# Side-chain changes in a nanobody against a gammaproteobacterial DNA-binding protein

The target was a DNA-binding protein from Gammaproteobacteria, possibly a single domain of it.

Target sequence: MSIDQISLPKGVGPHAAKLLDAITGASTYEELNRAGGKAEGFVLGLESAKAIKSQIAESLYVAYDDAASNRAGELKG

The site was a helical surface where acidic residues, including Glu40, Glu58, Asp65 and Asp66, lay among the aromatic Tyr29 and Tyr61 and the small Gly36, Ala68 and Ser69.

The binder, a 124-residue nanobody, started as: DVQLVESGGGLVQPGGSLRLSCAASGFTLSSLSMGWFRQAPGKEREFIGAIRKNSDSAYYAVSEKGRFTISRDNSKNTLYLQMNSLRPEDTAVYYCAAVNSPLLIPVPGFYDYWGQGTLVTVSS

Backbone model:
Amino acid sequence: MSIDQISLPKGVGPHAAKLLDAITGASTYEELNRAGGKAEGFVLGLESAKAIKSQIAESLYVAYDDAASNRAGELKG
Amino acid sequence: DVQLVESGGGLVQPGGSLRLSCAASGFTLSSLSMGWFRQAPGKEREFIGAIRKNSDSAYYAVSEKGRFTISRDNSKNTLYLQMNSLRPEDTAVYYCAAVNSPLLIPVPGFYDYWGQGTLVTVSS
């Protein structure tokens, strides 16, 4: 799932995309773990502040999970 | 204290099926994201898939698409891995892991709690 397909509040999209870029660009497993933590904090913050619903939060988590899985595979090989 | 104990490993023929269990104690199963890794001889731990905390949805590594199913039974506080169409290359020690995060980062260092593993051997 692409982040572009997720309905997000105004101004949130660029930040969500920036966090995705950090995951896809991580050069080590440590960087990947750290980038994942930042993405987690972002989505949790949005959901806790009621800026997004749980359904949207799950979509973001899936998008970040997909990117992290792909990047981990690239770093392995 | 969080404890995870895997069971159900054993010897199985190629093409066979096996169901692994991960009994959890010290927490309610849905309060943590939980998943499965495996480690074949001479290789690093490999992510299989996980179930997100407070959710019924499971996420799987692309390489395991369609053969493995992760589920949980909250009444037994137990996570399951159903493995079908097993192949010799599935031979590994299978680990249950957990983390207090809704993300399912497929890196072993992301997960805080681990079981001791259960051996699955796929061979004639």
């Amino acid at each position: 799932m692409s982040i572009d397909q997720i309905s997000l509040p105004k101004g949130v999209g660029p930040h969500a995309a920036k966090l995705l870029d950090a995951i896809t660009g991580a050069s080590t497993y440590e960087e990947l773990n750290r980038a994942g933590g930042k993405a987690e904090g972002f989505v949790l913050g949005l959901e806790s502040a009621k800026a997004i619903k749980s359904q949207i939060a799950e979509s973001l988590y899936v998008a970040y999970d997909d990117a992290a899985s792909n990047r981990a595979g690239e770093l392995k090989g | 204290d969080v404890q995870l104990v895997e069971s159900g490993g054993g010897l199985v023929q190629p093409g066979g099926s096996l169901r692994l269990s991960c009994a959890a104690s010290g927490f309610t199963l849905s309060s943590l994201s939980m998943g499965w890794f495996r480690q074949a001889p001479g290789k690093e731990r490999e992510f299989i898939g996980a179930i997100r905390k407070n959710s019924d949805s499971a996420y799987y590594a692309v390489s395991e698409k369609g053969r493995f199913t992760i589920s949980r039974d909250n009444s037994k506080n137990t996570l399951y891995l159903q493995m079908n169409s097993l192949r010799p290359e599935d031979t590994a020690v299978y680990y249950c892991a957990a983390v207090n995060s809704p993300l399912l980062i497929p890196v072993p260092g992301f997960y805080d709690y681990w079981g001791q593993g259960t051996l699955v051997t796929v061979s004639s």

It met the target through Arg52 and Tyr59 in its CDR2 loop, and through residues 101 to 107 and Phe110 in CDR3. Numbering is sequential along each chain and follows no antibody scheme. Nothing was measured: all structures and effects on binding were computed.

## 1. Ser57Tyr

Ser57, in the binder's CDR2, had no stable contact with the target. Ser57Tyr was predicted to be roughly neutral for affinity, and the starting design remained the current lead. The new ring only grazed target Val62, Asp65 and Asp66, probably burying too little surface to matter.

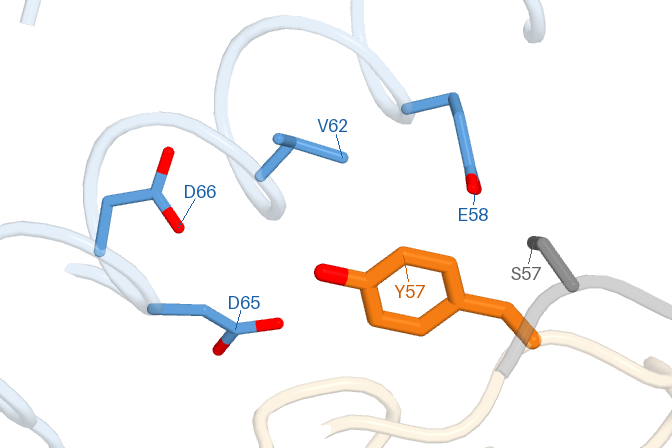
Ser57Tyr is shown with the old side chain in gray, the new one in orange, and target Glu58, Val62, Asp65 and Asp66 in blue. Dashes in these pictures mark polar contacts in a single prediction; only those that persist from model to model count as bonds in the text.

## 2. Pro102Arg

Pro102, in CDR3, rested against target Tyr61. Predicted affinity for Pro102Arg went up, and this mutant became the current lead. Arginine kept that contact, added a backbone hydrogen bond to target Glu40 and formed a salt bridge with target Glu47. Binder Arg52 also gained a salt bridge to target Glu58. The benefit may have come from the longer reach and from the backbone NH, which proline lacks.

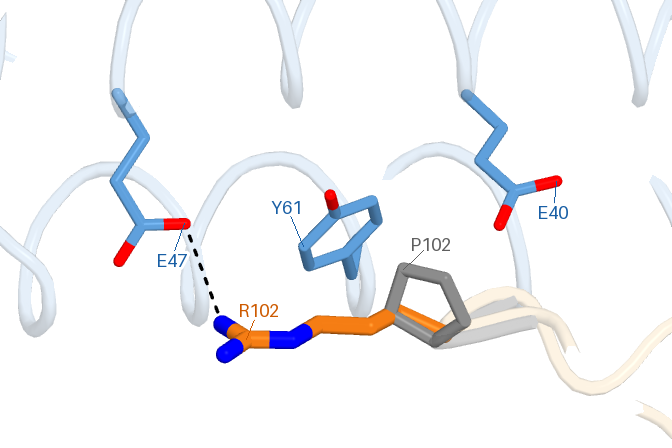
Pro102Arg is shown with target Glu40, Glu47 and Tyr61.

## 3. Ser55Asp/Arg102Glu

Ser55 in CDR2 brushed target Glu58, while binder Arg102 engaged target Glu40, Glu47 and Tyr61. Ser55Asp/Arg102Glu was flagged for a large predicted loss of affinity and was dropped. The complex could not be modelled reliably. Repulsion between the added carboxylates and the acidic site was a plausible cause, but neither change was tested alone.

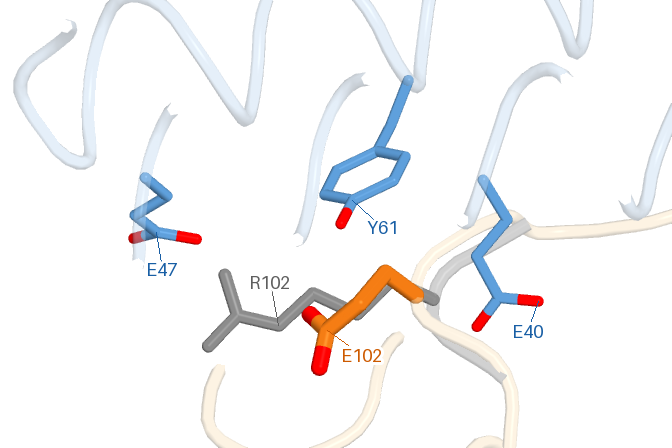
Arg102Glu is overlaid on the earlier design's pose, with target Glu40, Glu47 and Tyr61.

## 4. Val107Gly

Val107, in CDR3, lay against target Tyr29. The affinity prediction for Val107Gly came back lower, and the change was not kept. No dependable binding geometry emerged. Glycine presumably gave up the nonpolar contact with the ring and may also have loosened the loop.

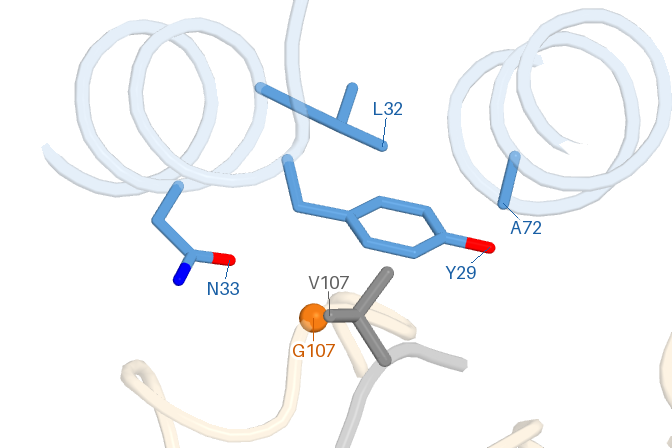
Val107Gly is shown with target Tyr29, Leu32, Asn33 and Ala72.

## 5. Arg52Glu

Arg52, in CDR2, formed salt bridges with target Glu58 and Asp65 and leaned on target Tyr61. Applied to the current lead, Arg52Glu was predicted to disfavor binding and was discarded. The mutant's placement was uncertain, but glutamate would be expected to repel the two carboxylates that arginine had attracted.

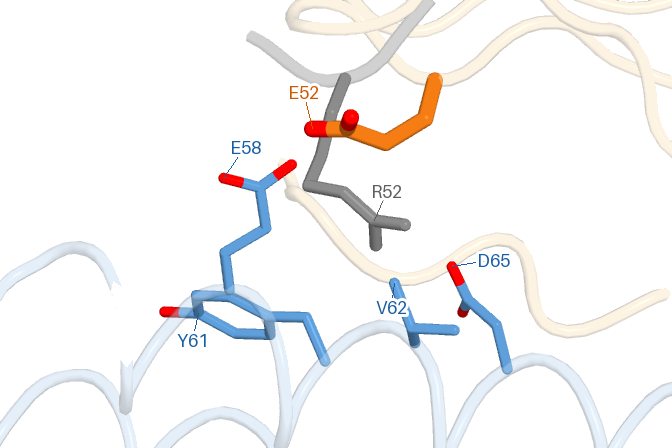
Arg52Glu is shown with target Glu58, Tyr61, Val62 and Asp65.

## 6. Arg102Val

Binder Arg102 reached target Glu47 and Tyr61 while its backbone bonded to target Glu40. For Arg102Val, the model expected binding to fall, so arginine stayed. No trustworthy complex was obtained. Valine also has a backbone NH, which suggested that the side chain mattered too and that a short, branched one fitted poorly.

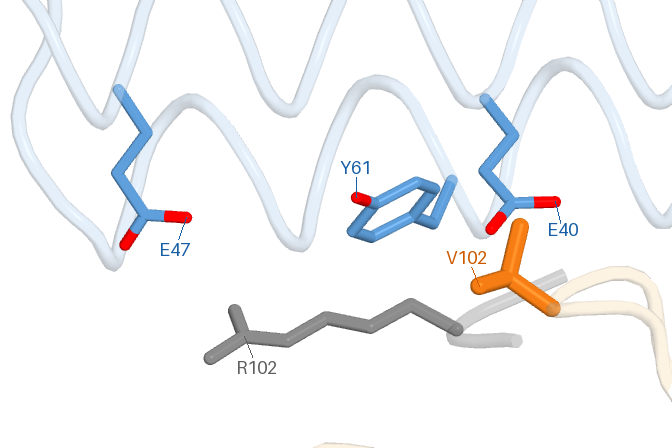
Arg102Val is shown with target Glu40, Glu47 and Tyr61.

## 7. Ser101Gly

Ser101, in CDR3, made a hydrogen bond to target Glu40. In the modelled complex, Ser101Gly was about neutral for affinity, and the current lead stood. Glycine lost the bond and kept only a faint contact with Glu40. The bond therefore seemed to contribute little, as is common where water competes for polar groups.

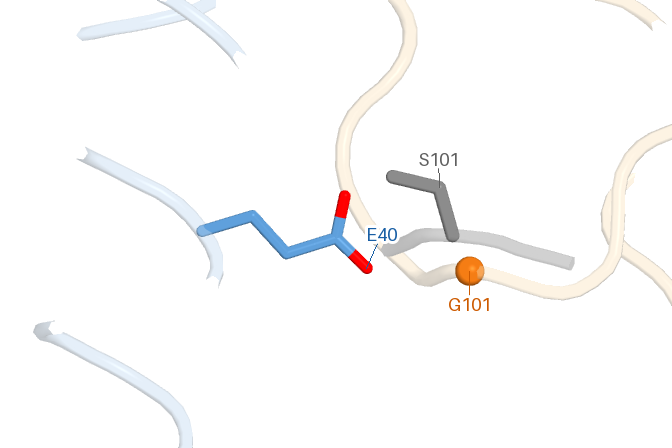
Ser101Gly is shown with target Glu40.

## 8. Arg102Tyr

Binder Arg102 still held its salt bridge to target Glu47 and its contacts with target Glu40 and Tyr61. Predicted affinity for Arg102Tyr rose sharply, making it the current lead. Tyrosine lost the salt bridge, kept the backbone bond and settled against target Glu40, Leu44 and Tyr61. Binder Ser57 also gained a hydrogen bond to target Glu58. Covering this partly nonpolar patch with a flat ring was apparently worth more than pairing charges.

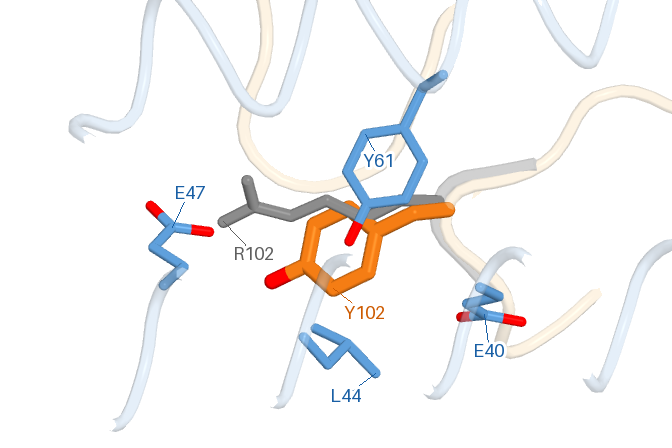
Arg102Tyr is shown with target Glu40, Leu44, Glu47 and Tyr61.

## 9. Pro106Ile

Pro106, in CDR3, sat against target Ala68 and Ser69. The prediction for Pro106Ile pointed to a large affinity loss, and proline was retained. The mutant could not be placed with confidence. Proline's compact, rigid ring may have shaped the loop to fit closely against these small residues.

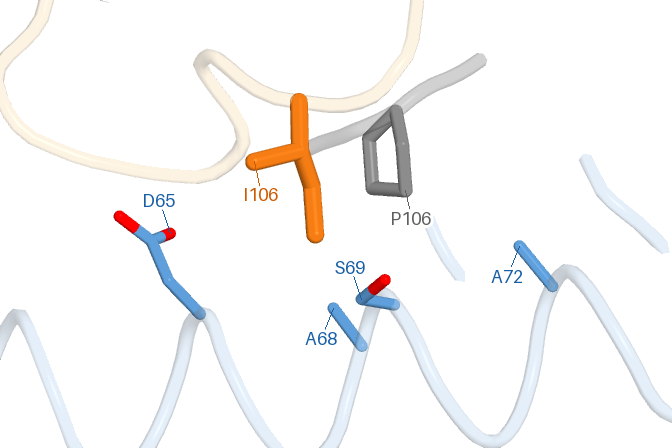
Pro106Ile is shown with target Asp65, Ala68, Ser69 and Ala72.

## 10. Tyr59Asn/Pro106Asn

Tyr59 in CDR2 covered target Asp65 and Asp66 and hydrogen-bonded to the latter, while binder Pro106 met target Ala68 and Ser69. Computed affinity for Tyr59Asn/Pro106Asn came out far lower, and the pair was rejected.

The binder shifted on the target. Its Asn59 hydrogen-bonded to target Glu58, and its Asn106 lay against target Asp65 and bonded to that residue's backbone. Elsewhere in the binder, Ser57 lost its hydrogen bond, Leu103 traded target Gly36 for Ala39 and Tyr64, and Leu104 no longer packed against target Asp65. The new polar contacts apparently could not replace the two rings, although the cost of each change was not separable.

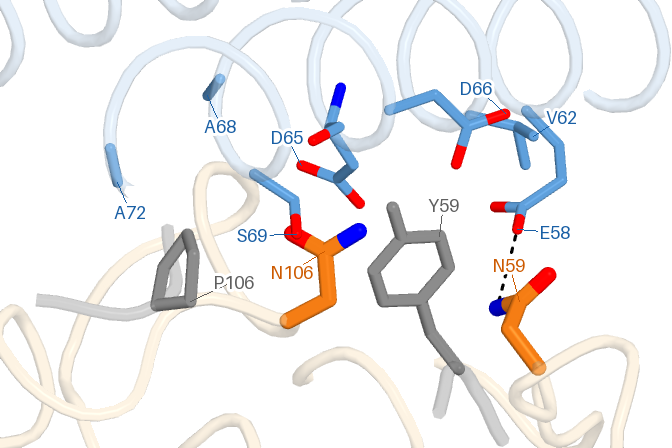
Tyr59Asn/Pro106Asn is shown with target Glu58, Asp65, Asp66, Ala68, Ser69 and their neighbors.

## 11. Arg52Ile

In the current lead, binder Arg52 touched target Tyr61 and formed a salt bridge with target Asp65. Arg52Ile was predicted to disfavor binding strongly and was not carried forward. No reliable structure resulted. Isoleucine offered nonpolar bulk but probably lacked the charge and reach that this position needed.

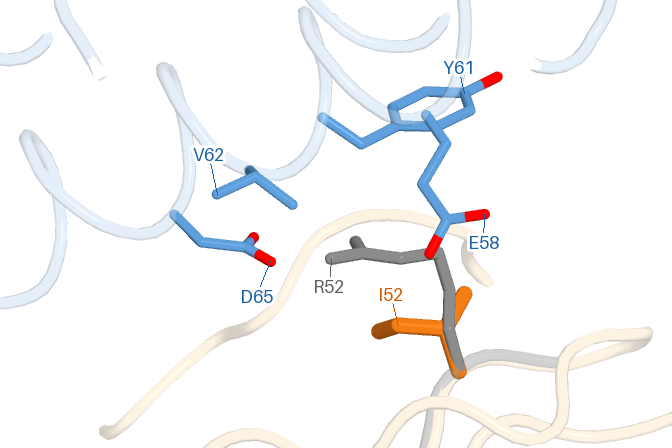
Arg52Ile is overlaid on the earlier design's pose, with target Glu58, Tyr61, Val62 and Asp65.

## 12. Ile105Tyr

Ile105, in CDR3, made nonpolar contact with target Leu32 and Ala68. For Ile105Tyr, the model expected binding to fall steeply, and isoleucine stayed. Tyrosine still met Ala68 but contacted target Asn33 in place of Leu32. The longer, more polar ring may have been a poor match for a space suited to an aliphatic group.

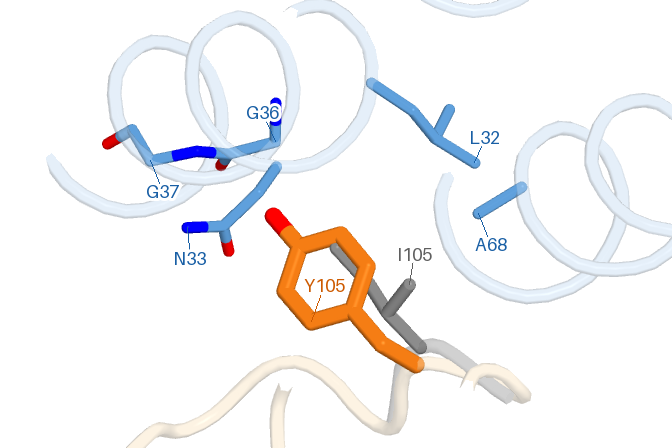
Ile105Tyr is shown with target Leu32, Asn33, Gly36, Gly37 and Ala68.

## 13. Ala58Thr/Tyr102His

Ala58 in CDR2 had no persistent target contact, whereas binder Tyr102 covered target Glu40, Leu44 and Tyr61. Ala58Thr/Tyr102His was predicted to enhance affinity and became the current lead.

Histidine preserved the ring contacts and the backbone bond and added another hydrogen bond to Glu40, while Thr58 made no lasting contact. Binder Arg52 gained packing against target Glu58, as did binder Tyr59 against target Ser69, but binder Pro106 lost target Ala68. The added hydrogen bond was a plausible source of the gain, although an indirect effect of Thr58 could not be excluded.

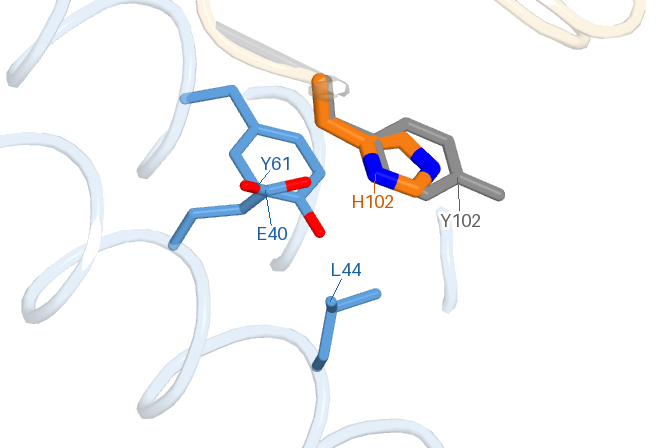
Tyr102His is shown with target Glu40, Leu44 and Tyr61.

## 14. Arg52Thr

Binder Arg52 now bridged target Glu58 and Asp65 and lay along target Glu58 and Tyr61. Predicted affinity for Arg52Thr dropped greatly, and the change was discarded. The model did not settle on a convincing complex. Like glutamate and isoleucine, threonine could not form those salt bridges, which suggested a need for a long, positively charged side chain.

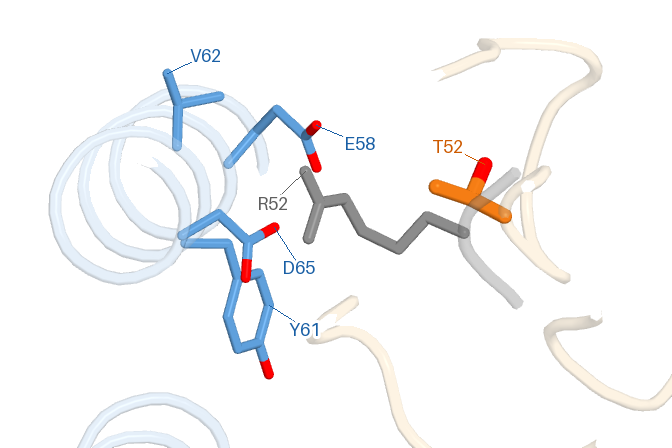
Arg52Thr is shown with target Glu58, Tyr61, Val62 and Asp65.

## 15. Leu103Met

Leu103, in CDR3, nestled against target Gly36, Glu40 and Tyr61. Leu103Met registered little change in predicted affinity, and leucine was kept. Methionine retained Gly36 and exchanged the other contacts for target Tyr64. A flexible hydrophobic side chain of similar size probably buried a comparable surface.

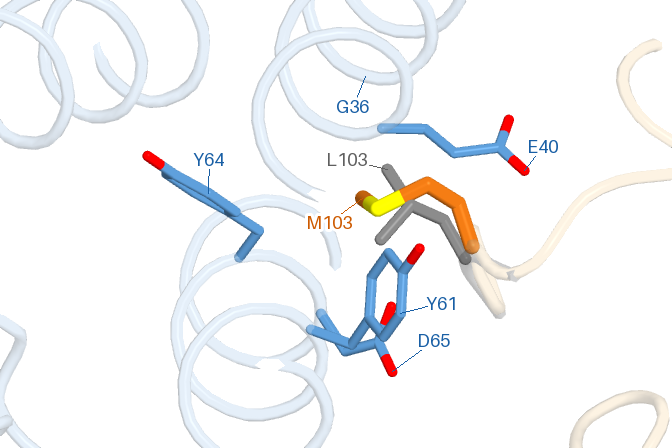
Leu103Met is shown with target Gly36, Glu40, Tyr61, Tyr64 and Asp65.

## 16. Tyr59Trp

Binder Tyr59 lay across target Asp65, Asp66 and Ser69 and hydrogen-bonded to Asp66. The prediction for Tyr59Trp returned lower affinity, leaving the current lead in place. Tryptophan kept only the Ser69 contact. Its greater bulk and lack of a hydroxyl likely prevented the same fit against the aspartates.

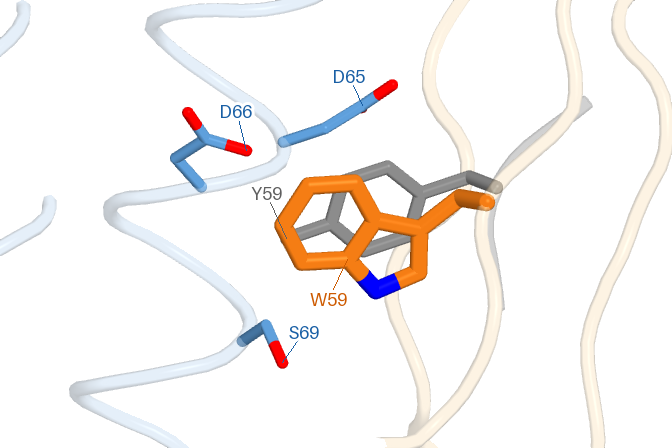
Tyr59Trp is shown with target Asp65, Asp66 and Ser69.

## The final design and the target's preferences

The best design overall was mutant 13, which differed from the start by Ala58Thr/Pro102His. It was predicted to bind far better than the starting nanobody, and its interface was modelled with confidence.

Final sequence: DVQLVESGGGLVQPGGSLRLSCAASGFTLSSLSMGWFRQAPGKEREFIGAIRKNSDSTYYAVSEKGRFTISRDNSKNTLYLQMNSLRPEDTAVYYCAAVNSHLLIPVPGFYDYWGQGTLVTVSS

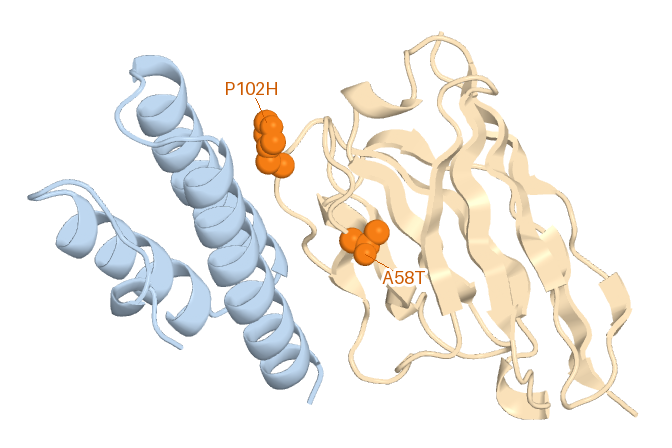
The whole final complex is shown with the target in pale blue, the binder in pale orange, and the changed side chains, Thr58 and His102, as orange spheres.

In CDR2, the predictions favored arginine at binder position 52, paired with target Glu58 and Asp65, and tyrosine at 59, bonded to target Asp66. At 102 they favored an aromatic ring over target Glu40, Leu44 and Tyr61, with a backbone NH available to Glu40. Histidine did best there, though it was tested only together with Thr58. Further along CDR3, they favored keeping the nonpolar Ile105, Pro106 and Val107 against target Ala68, Ser69 and Tyr29, respectively. Binder positions 57, 101 and 103 each tolerated the one alternative tried.

The predictions argued against removing the positive charge at 52, adding carboxylates opposite this acidic surface, enlarging residues 59 or 105, placing small side chains at 102 or 107, and replacing Pro106. Despite its acidity, the site appeared to reward close packing as well as complementary charge.